Interviewer: The target is a ferredoxin from Actinomycetes: MKISVDNDQCAGNGSCFEVDPELFPLDDEGYSEVGQGREVPAGKEDVAQEGVDACPMAALFVEPE

The starting nanobody is: EVQLVESGGGLVQPGGSLTLSCAASGFTVSTGRMAWYRQAPGKKRELVAGTNERGITDYMDSVKGRFTISRDNAKNSVYLQMNSLRAEDTAVYYCAARLTVYSREPYWGQGTLVTVSS

A model of the two together, with the target as the first chain:
């Protein structure tokens, strides 16, 4: 499972970071550092989906396989 | 069939207020991530405000403190309250819905025109 961010939609809310700070890191200004095609460790698929769903601006998404 | 129908647009003077409505059908608004976008003439469509399934909201800096997104689950509707309107807020406003974590592209409404002019 891979996750990605559209940084143009990220407003620095931090809801994803609150779900899992390691999977959804933020930069010094509070914006997502998830990047593109970030690997989700085995066993963290549900947490990844929860973090993607948490973003009120829908900046994050799960990559289709 | 998923449908989103916006209403409430119109002509308003600078400093005025409008409330936009988005009536949803084919899904329950509380289960989706809902957003408002706008597109001014000659510009790309831009995100304005969003809300997640838990009701957490956020806004782009250009509208923060002036616009409020809300929803009414009983009416299956989403609203955008726009206060302290400025000429740069003139645009067609679109309601958008994302129903899954895979949904990079949302479902779109038809849009409602807001004109802010003296």
């Amino acid at each position: 499972m891979k996750i990605s961010v559209d940084n143009d939609q990220c407003a620095g809310n931090g809801s994803c970071f609150e779900v899992d700070p390691e999977l959804f890191p933020l930069d010094d200004e509070g914006y997502s550092e998830v990047g593109q095609g970030r690997e989700v460790p085995a066993g963290k698929e549900d947490v990844a989906q929860e973090g993607v769903d948490a973003c009120p601006m829908a900046a994050l998404f799960v990559e289709p396989e | 069939e998923v449908q989103l129908v916006e209403s409430g647009g119109g002509l308003v003077q600078p400093g005025g207020s409008l409330t936009l409505s988005c009536a949803a059908s084919g899904f329950t608004v509380s289960t989706g991530r809902m957003a408002w976008y706008r597109q001014a003439p000659g510009k790309k469509r831009e995100l304005v405000a969003g809300t997640n399934e838990r009701g957490i909201t956020d806004y782009m800096d250009s509208v923060k403190g002036r616009f409020t997104i809300s929803r009414d689950n009983a009416k299956n509707s989403v609203y955008l309250q726009m206060n302290s309107l400025r000429a740069e807020d003139t645009a067609v406003y679109y309601c958008a819905a994302r129903l899954t974590v895979y949904s990079r592209e949302p479902y779109w409404g038809q849009g409602t025109l807001v004109t802010v002019s003296s």

Designer: All structures and binding outcomes here come from computed models of the complex, not from measurements.

Interviewer: Numbering each chain sequentially, what does the binder mutation V101T do?

Designer: V101, in CDR3, rests against the target's Q49, V52, D53 and V62 and shares a backbone hydrogen bond with V62. With threonine, predicted affinity falls, and the variant has no reliable placement. The two side chains have similar shapes, so the likely cost is a hydroxyl where the target's valines favor a methyl.

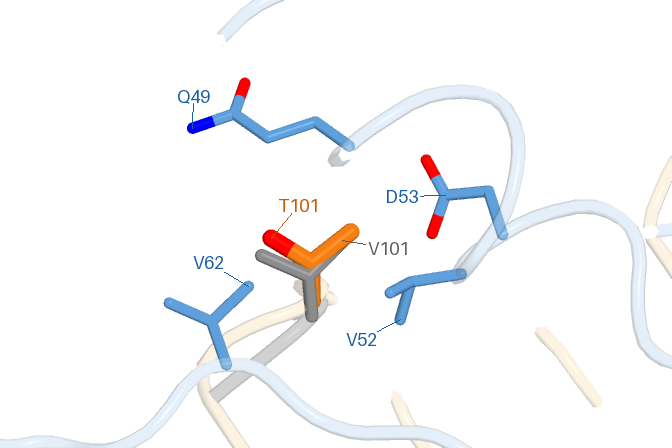
V101T beside target Q49, V52, D53 and V62, with the old side chain gray, the new one orange and target residues blue. These views use one predicted model apiece and draw its polar contacts as dashes; the text follows the consensus of the predictions, so the two can differ.

Interviewer: What about G50L, in CDR2?

Designer: The binder's G50 only grazes target P56 and M57. Leucine is predicted to destabilize the complex severely. No dependable pose emerges, but glycine may lie so close to this target loop that a large side chain has no room.

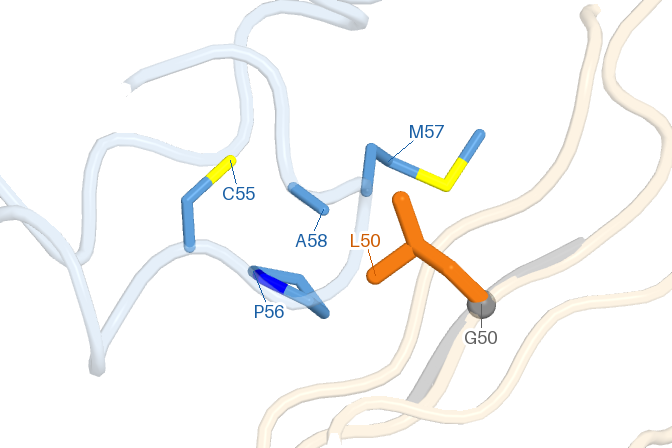
G50L overlaid on the earlier design's pose, with target C55, P56, M57 and A58.

Interviewer: And D58V, further along CDR2?

Designer: The binder's D58 lies against target N13, P56 and M57. Predicted affinity decreases sharply, and the new contacts are uncertain. Valine may suit the polar N13 poorly, since its side chain cannot form hydrogen bonds.

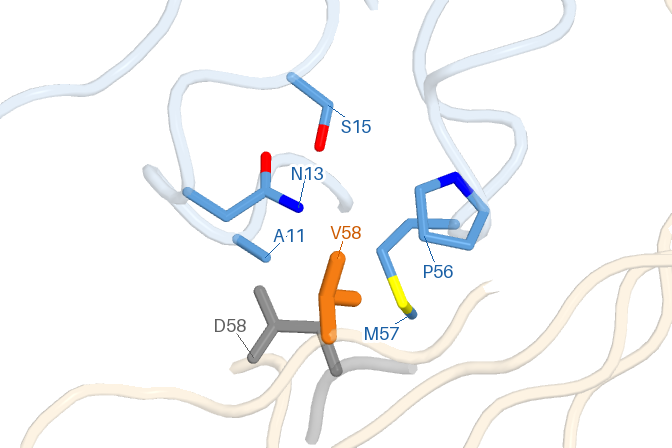
D58V near target A11, N13, S15, P56 and M57.

Interviewer: Suppose the binder takes D58L and R104Y together.

Designer: That replaces the same aspartate, plus a CDR3 arginine that touches target F61. By the model, this variant is far less likely to bind. It has no trustworthy pose, and this pair alone cannot show which mutation is responsible.

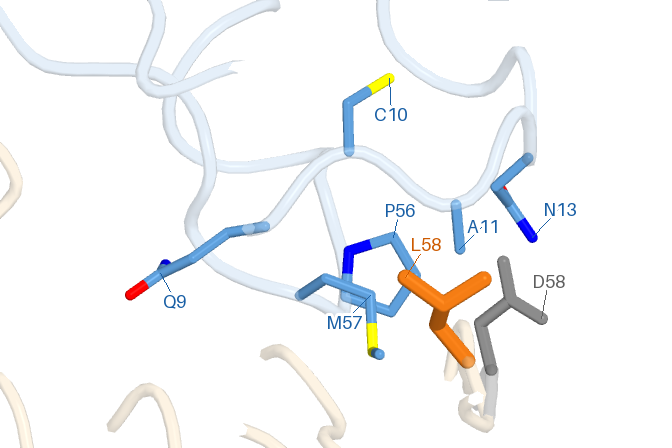
D58L overlaid on the earlier design's pose, with target Q9, C10, A11, N13, P56 and M57.

Interviewer: How does D58L fare by itself?

Designer: Now only the aspartate beside target N13, P56 and M57 changes. Predicted affinity again falls steeply, with no clear placement, so D58L is enough for a large loss. Both valine and leucine fare badly, suggesting that the position needs aspartate's polarity or charge.

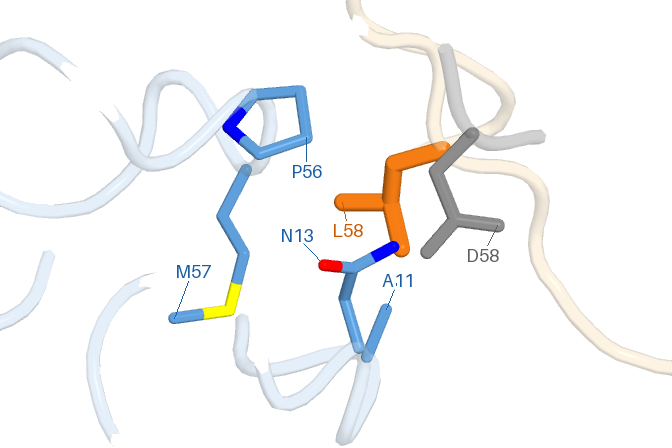
D58L near target A11, N13, P56 and M57.

Interviewer: What happens with G50V?

Designer: Valine replaces the binder glycine that skims target P56 and M57, and is predicted to destabilize the complex greatly. The binding geometry is unresolved. Valine is smaller than leucine but branches next to the backbone, so crowding remains a plausible cause.

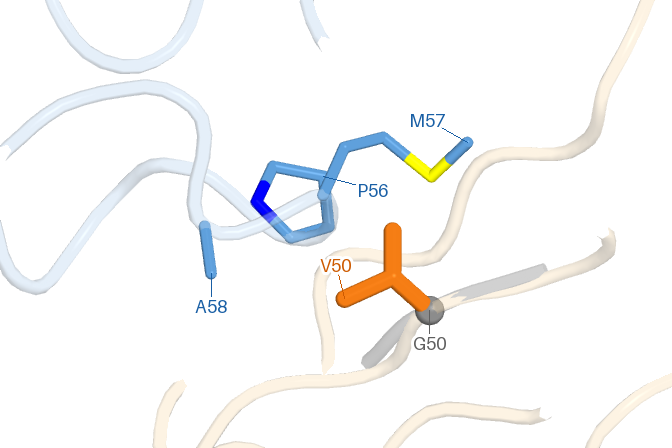
G50V overlaid on the earlier design's pose, with target P56, M57 and A58.

Interviewer: And T51L combined with Y102L?

Designer: The binder's T51, in CDR2, makes a backbone hydrogen bond with target P56, while Y102, in CDR3, leans on target V62. Predicted affinity decreases markedly, leaving no credible pose. Leucine might shift the backbone at 51 or cover V62 less well than an aromatic ring, but the effects cannot be separated.

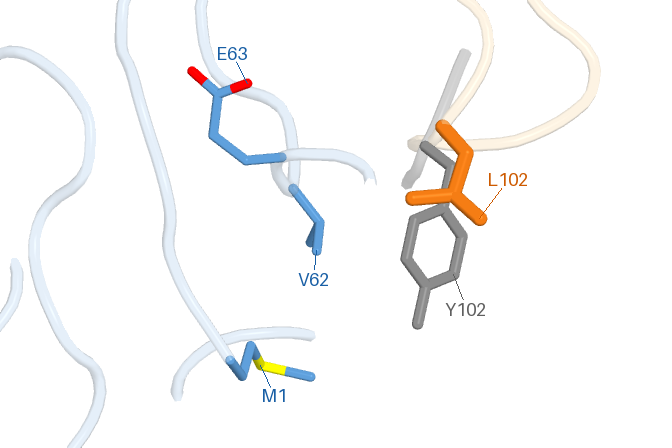
Y102L near target M1, V62 and E63.

Interviewer: What does N52P do in CDR2?

Designer: The binder's N52 touches target A54 and hydrogen bonds to its backbone. The proline variant is less likely to bind, by the model, so the starting design remains the incumbent. Its contacts are uncertain, but proline cannot donate a hydrogen bond and may also distort the loop.

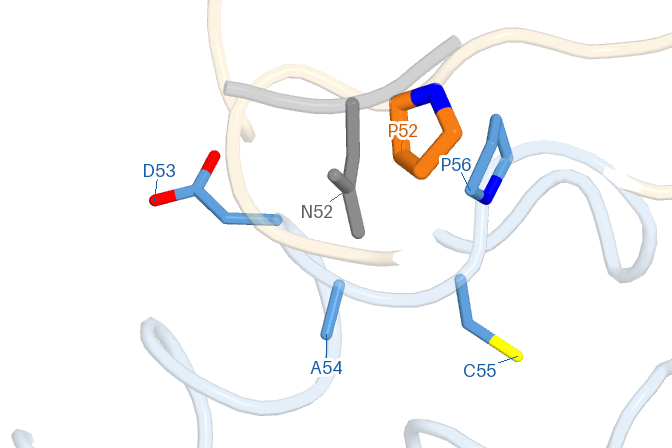
N52P near target D53, A54, C55 and P56.

Interviewer: How about E53K with S103L?

Designer: The binder's E53, in CDR2, puts a negative charge near the target's negative D53, and S103, in CDR3, has no consistent contact. Predicted affinity rises, and this variant becomes the incumbent. K53 touches target D53 and forms a salt bridge with it. L103 lies against target F61 and makes a backbone hydrogen bond with V62. Meanwhile, binder R98 loses its contacts with target Q9 and A58, and binder R104 leaves F61. Both charge pairing and hydrophobic packing could help, though neither mutation is tested alone.

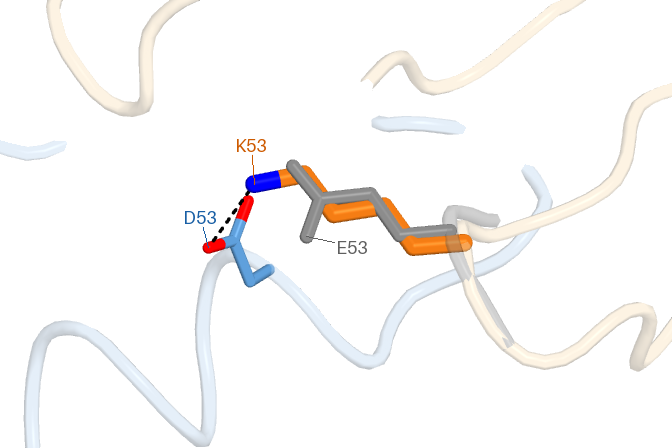
E53K beside target D53.

Interviewer: On that incumbent, what does G50K do?

Designer: The binder's G50 still just brushes target P56 and M57. With lysine, predicted affinity falls sharply, and no convincing pose remains. A flexible, charged side chain fares like the hydrophobic ones, which points toward a need for glycine's small size or backbone freedom.

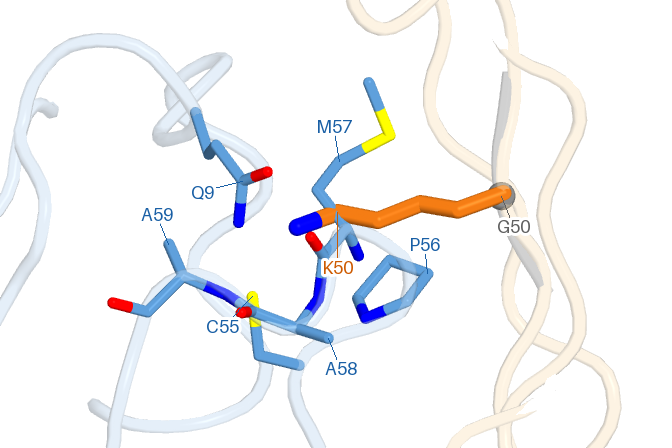
G50K overlaid on the earlier design's pose, with target Q9, C55, P56, M57, A58 and A59.

Interviewer: And G50S together with K53I?

Designer: These replace the binder glycine beside target P56 and M57 and the lysine paired with target D53. The combination is predicted to destabilize the complex strongly, and its placement is unclear. Isoleucine cannot form the salt bridge, and even serine may be too large at 50. Either could account for the loss.

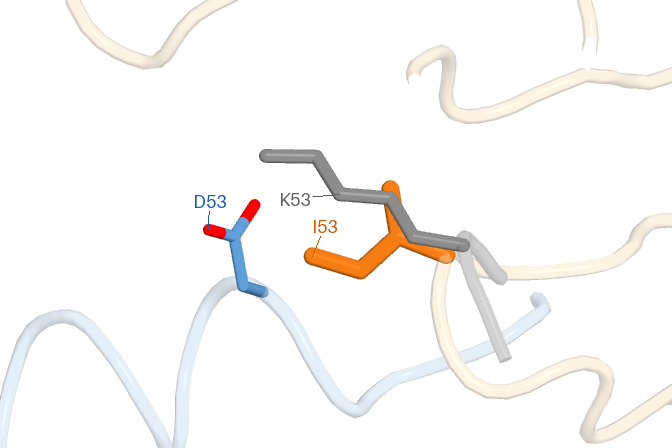
K53I overlaid on the earlier design's pose, with target D53.

Interviewer: Back in CDR3, what about V101M?

Designer: The binder's V101 sits among target Q49, V52, D53 and V62. Predicted affinity decreases with methionine. M101 keeps Q49 and V62, including the backbone bond, but loses V52 and D53. Binder R33 also loses its salt bridge to target D53, and binder L103 its backbone bond to V62, although framework M60 gains contact with target Q9. Taken with threonine, this suggests a site for a side chain both compact and nonpolar.

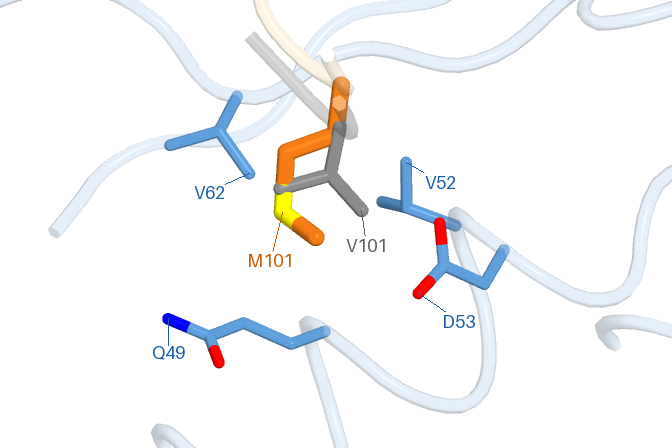
V101M among target Q49, V52, D53 and V62.

Interviewer: How does K53R compare?

Designer: The binder's K53 touches target D53 and pairs with its charge. With arginine, predicted affinity increases, and the mutation is carried forward. R53 keeps the salt bridge, though not the close packing in this model. Its broader charged group may meet the carboxylate more favorably, but the contacts do not establish why it helps.

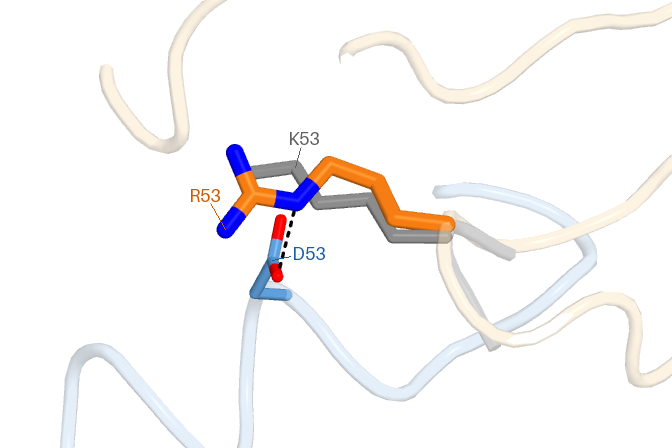
K53R beside target D53.

Interviewer: And the opposite exchange in CDR1, R33K?

Designer: The binder's R33 hydrogen bonds to the backbone of target V52, touches D53 and A58, and forms a salt bridge with D53. Lysine makes binding less likely, by the model. K33 keeps the packing and bonds to the backbones of target V52, D53 and C55, while binder N52 gains contact with target P56. The salt bridge disappears, however, which probably outweighs those additions.

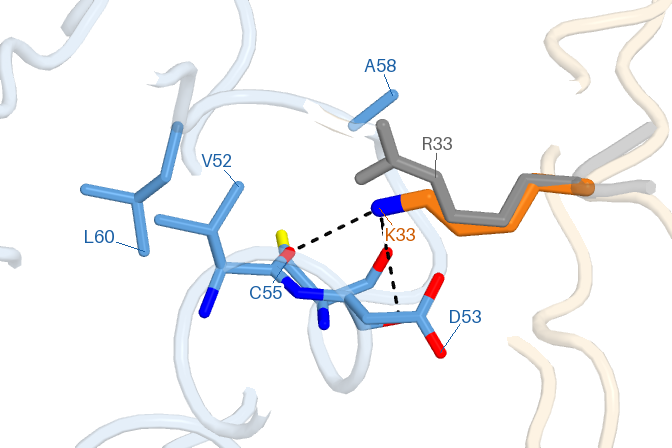
R33K near target V52, D53, C55, A58 and L60.

Interviewer: What does Y59R do?

Designer: The binder's Y59, in CDR2, has only glancing contact with target A11 and M57. Arginine is predicted to stabilize the complex and joins the incumbent. R59 touches those residues just as lightly, and binder N52 gains contact with target P56, as it also does with R33K. The contacts therefore leave the gain unexplained, though longer-range attraction to this acidic target is possible.

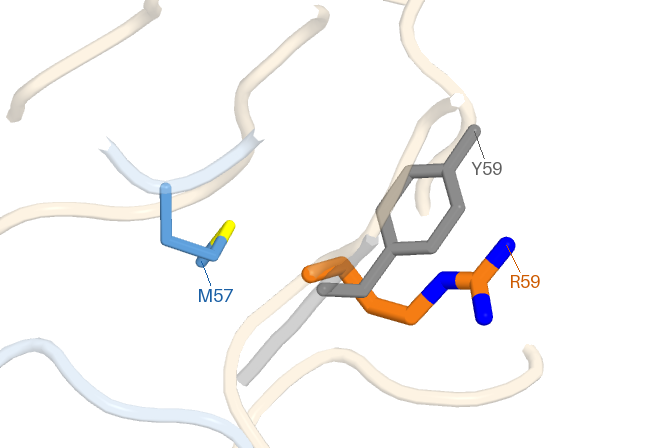
Y59R beside target M57.

Interviewer: What about I56F, also in CDR2?

Designer: The binder's I56 lightly touches target N13, S15 and P56. Predicted affinity falls a long way. F56 retains only a faint contact with P56. The rigid ring may fit poorly, but such small contact changes hardly explain so large a loss.

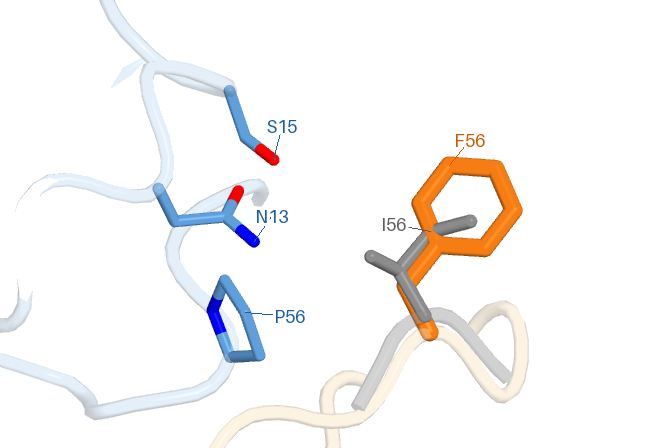
I56F near target N13, S15 and P56.

Interviewer: Which design comes out best overall?

Designer: The incumbent carrying E53R, Y59R and S103L relative to the start. Its predicted affinity is far higher, and its interface is modelled with moderate confidence.

Its sequence is: EVQLVESGGGLVQPGGSLTLSCAASGFTVSTGRMAWYRQAPGKKRELVAGTNRRGITDRMDSVKGRFTISRDNAKNSVYLQMNSLRAEDTAVYYCAARLTVYLREPYWGQGTLVTVSS

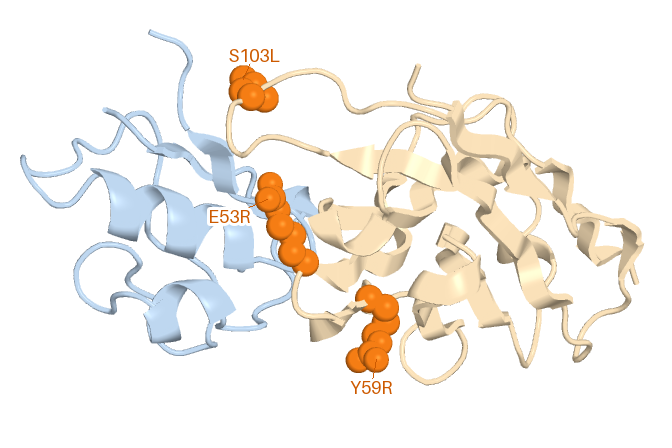
The whole final complex, with the target pale blue, the binder pale orange and side chains that differ from the start as orange spheres.

Interviewer: So what does this target want from a binder?

Designer: The predictions favor positive charge around target D53, with arginine preferred to lysine at binder positions 33 and 53. Arginine is also favored over tyrosine at 59, for less certain reasons.

In CDR3, they favor a compact, nonpolar valine at 101 against target V52 and V62. In the best design, binder Y102 and L103 cover target V62 and F61, while the backbones of 101 and 103 hydrogen bond to that strand.

In CDR2, they favor glycine at 50, isoleucine over phenylalanine at 56, and polar side chains at 52 and 58. In the final model, binder N52 bonds to the backbone of target A54, binder D58 to target N13, and the backbone of binder T51 to target P56. Framework Y37, L47 and M60 meet the target's Q9 and M57 patch, though no variant tests them.

The predictions argue against adding a side chain at binder position 50, proline at 52, valine or leucine at 58, and a polar or longer residue at 101. Negative charge facing target D53 is probably best avoided too.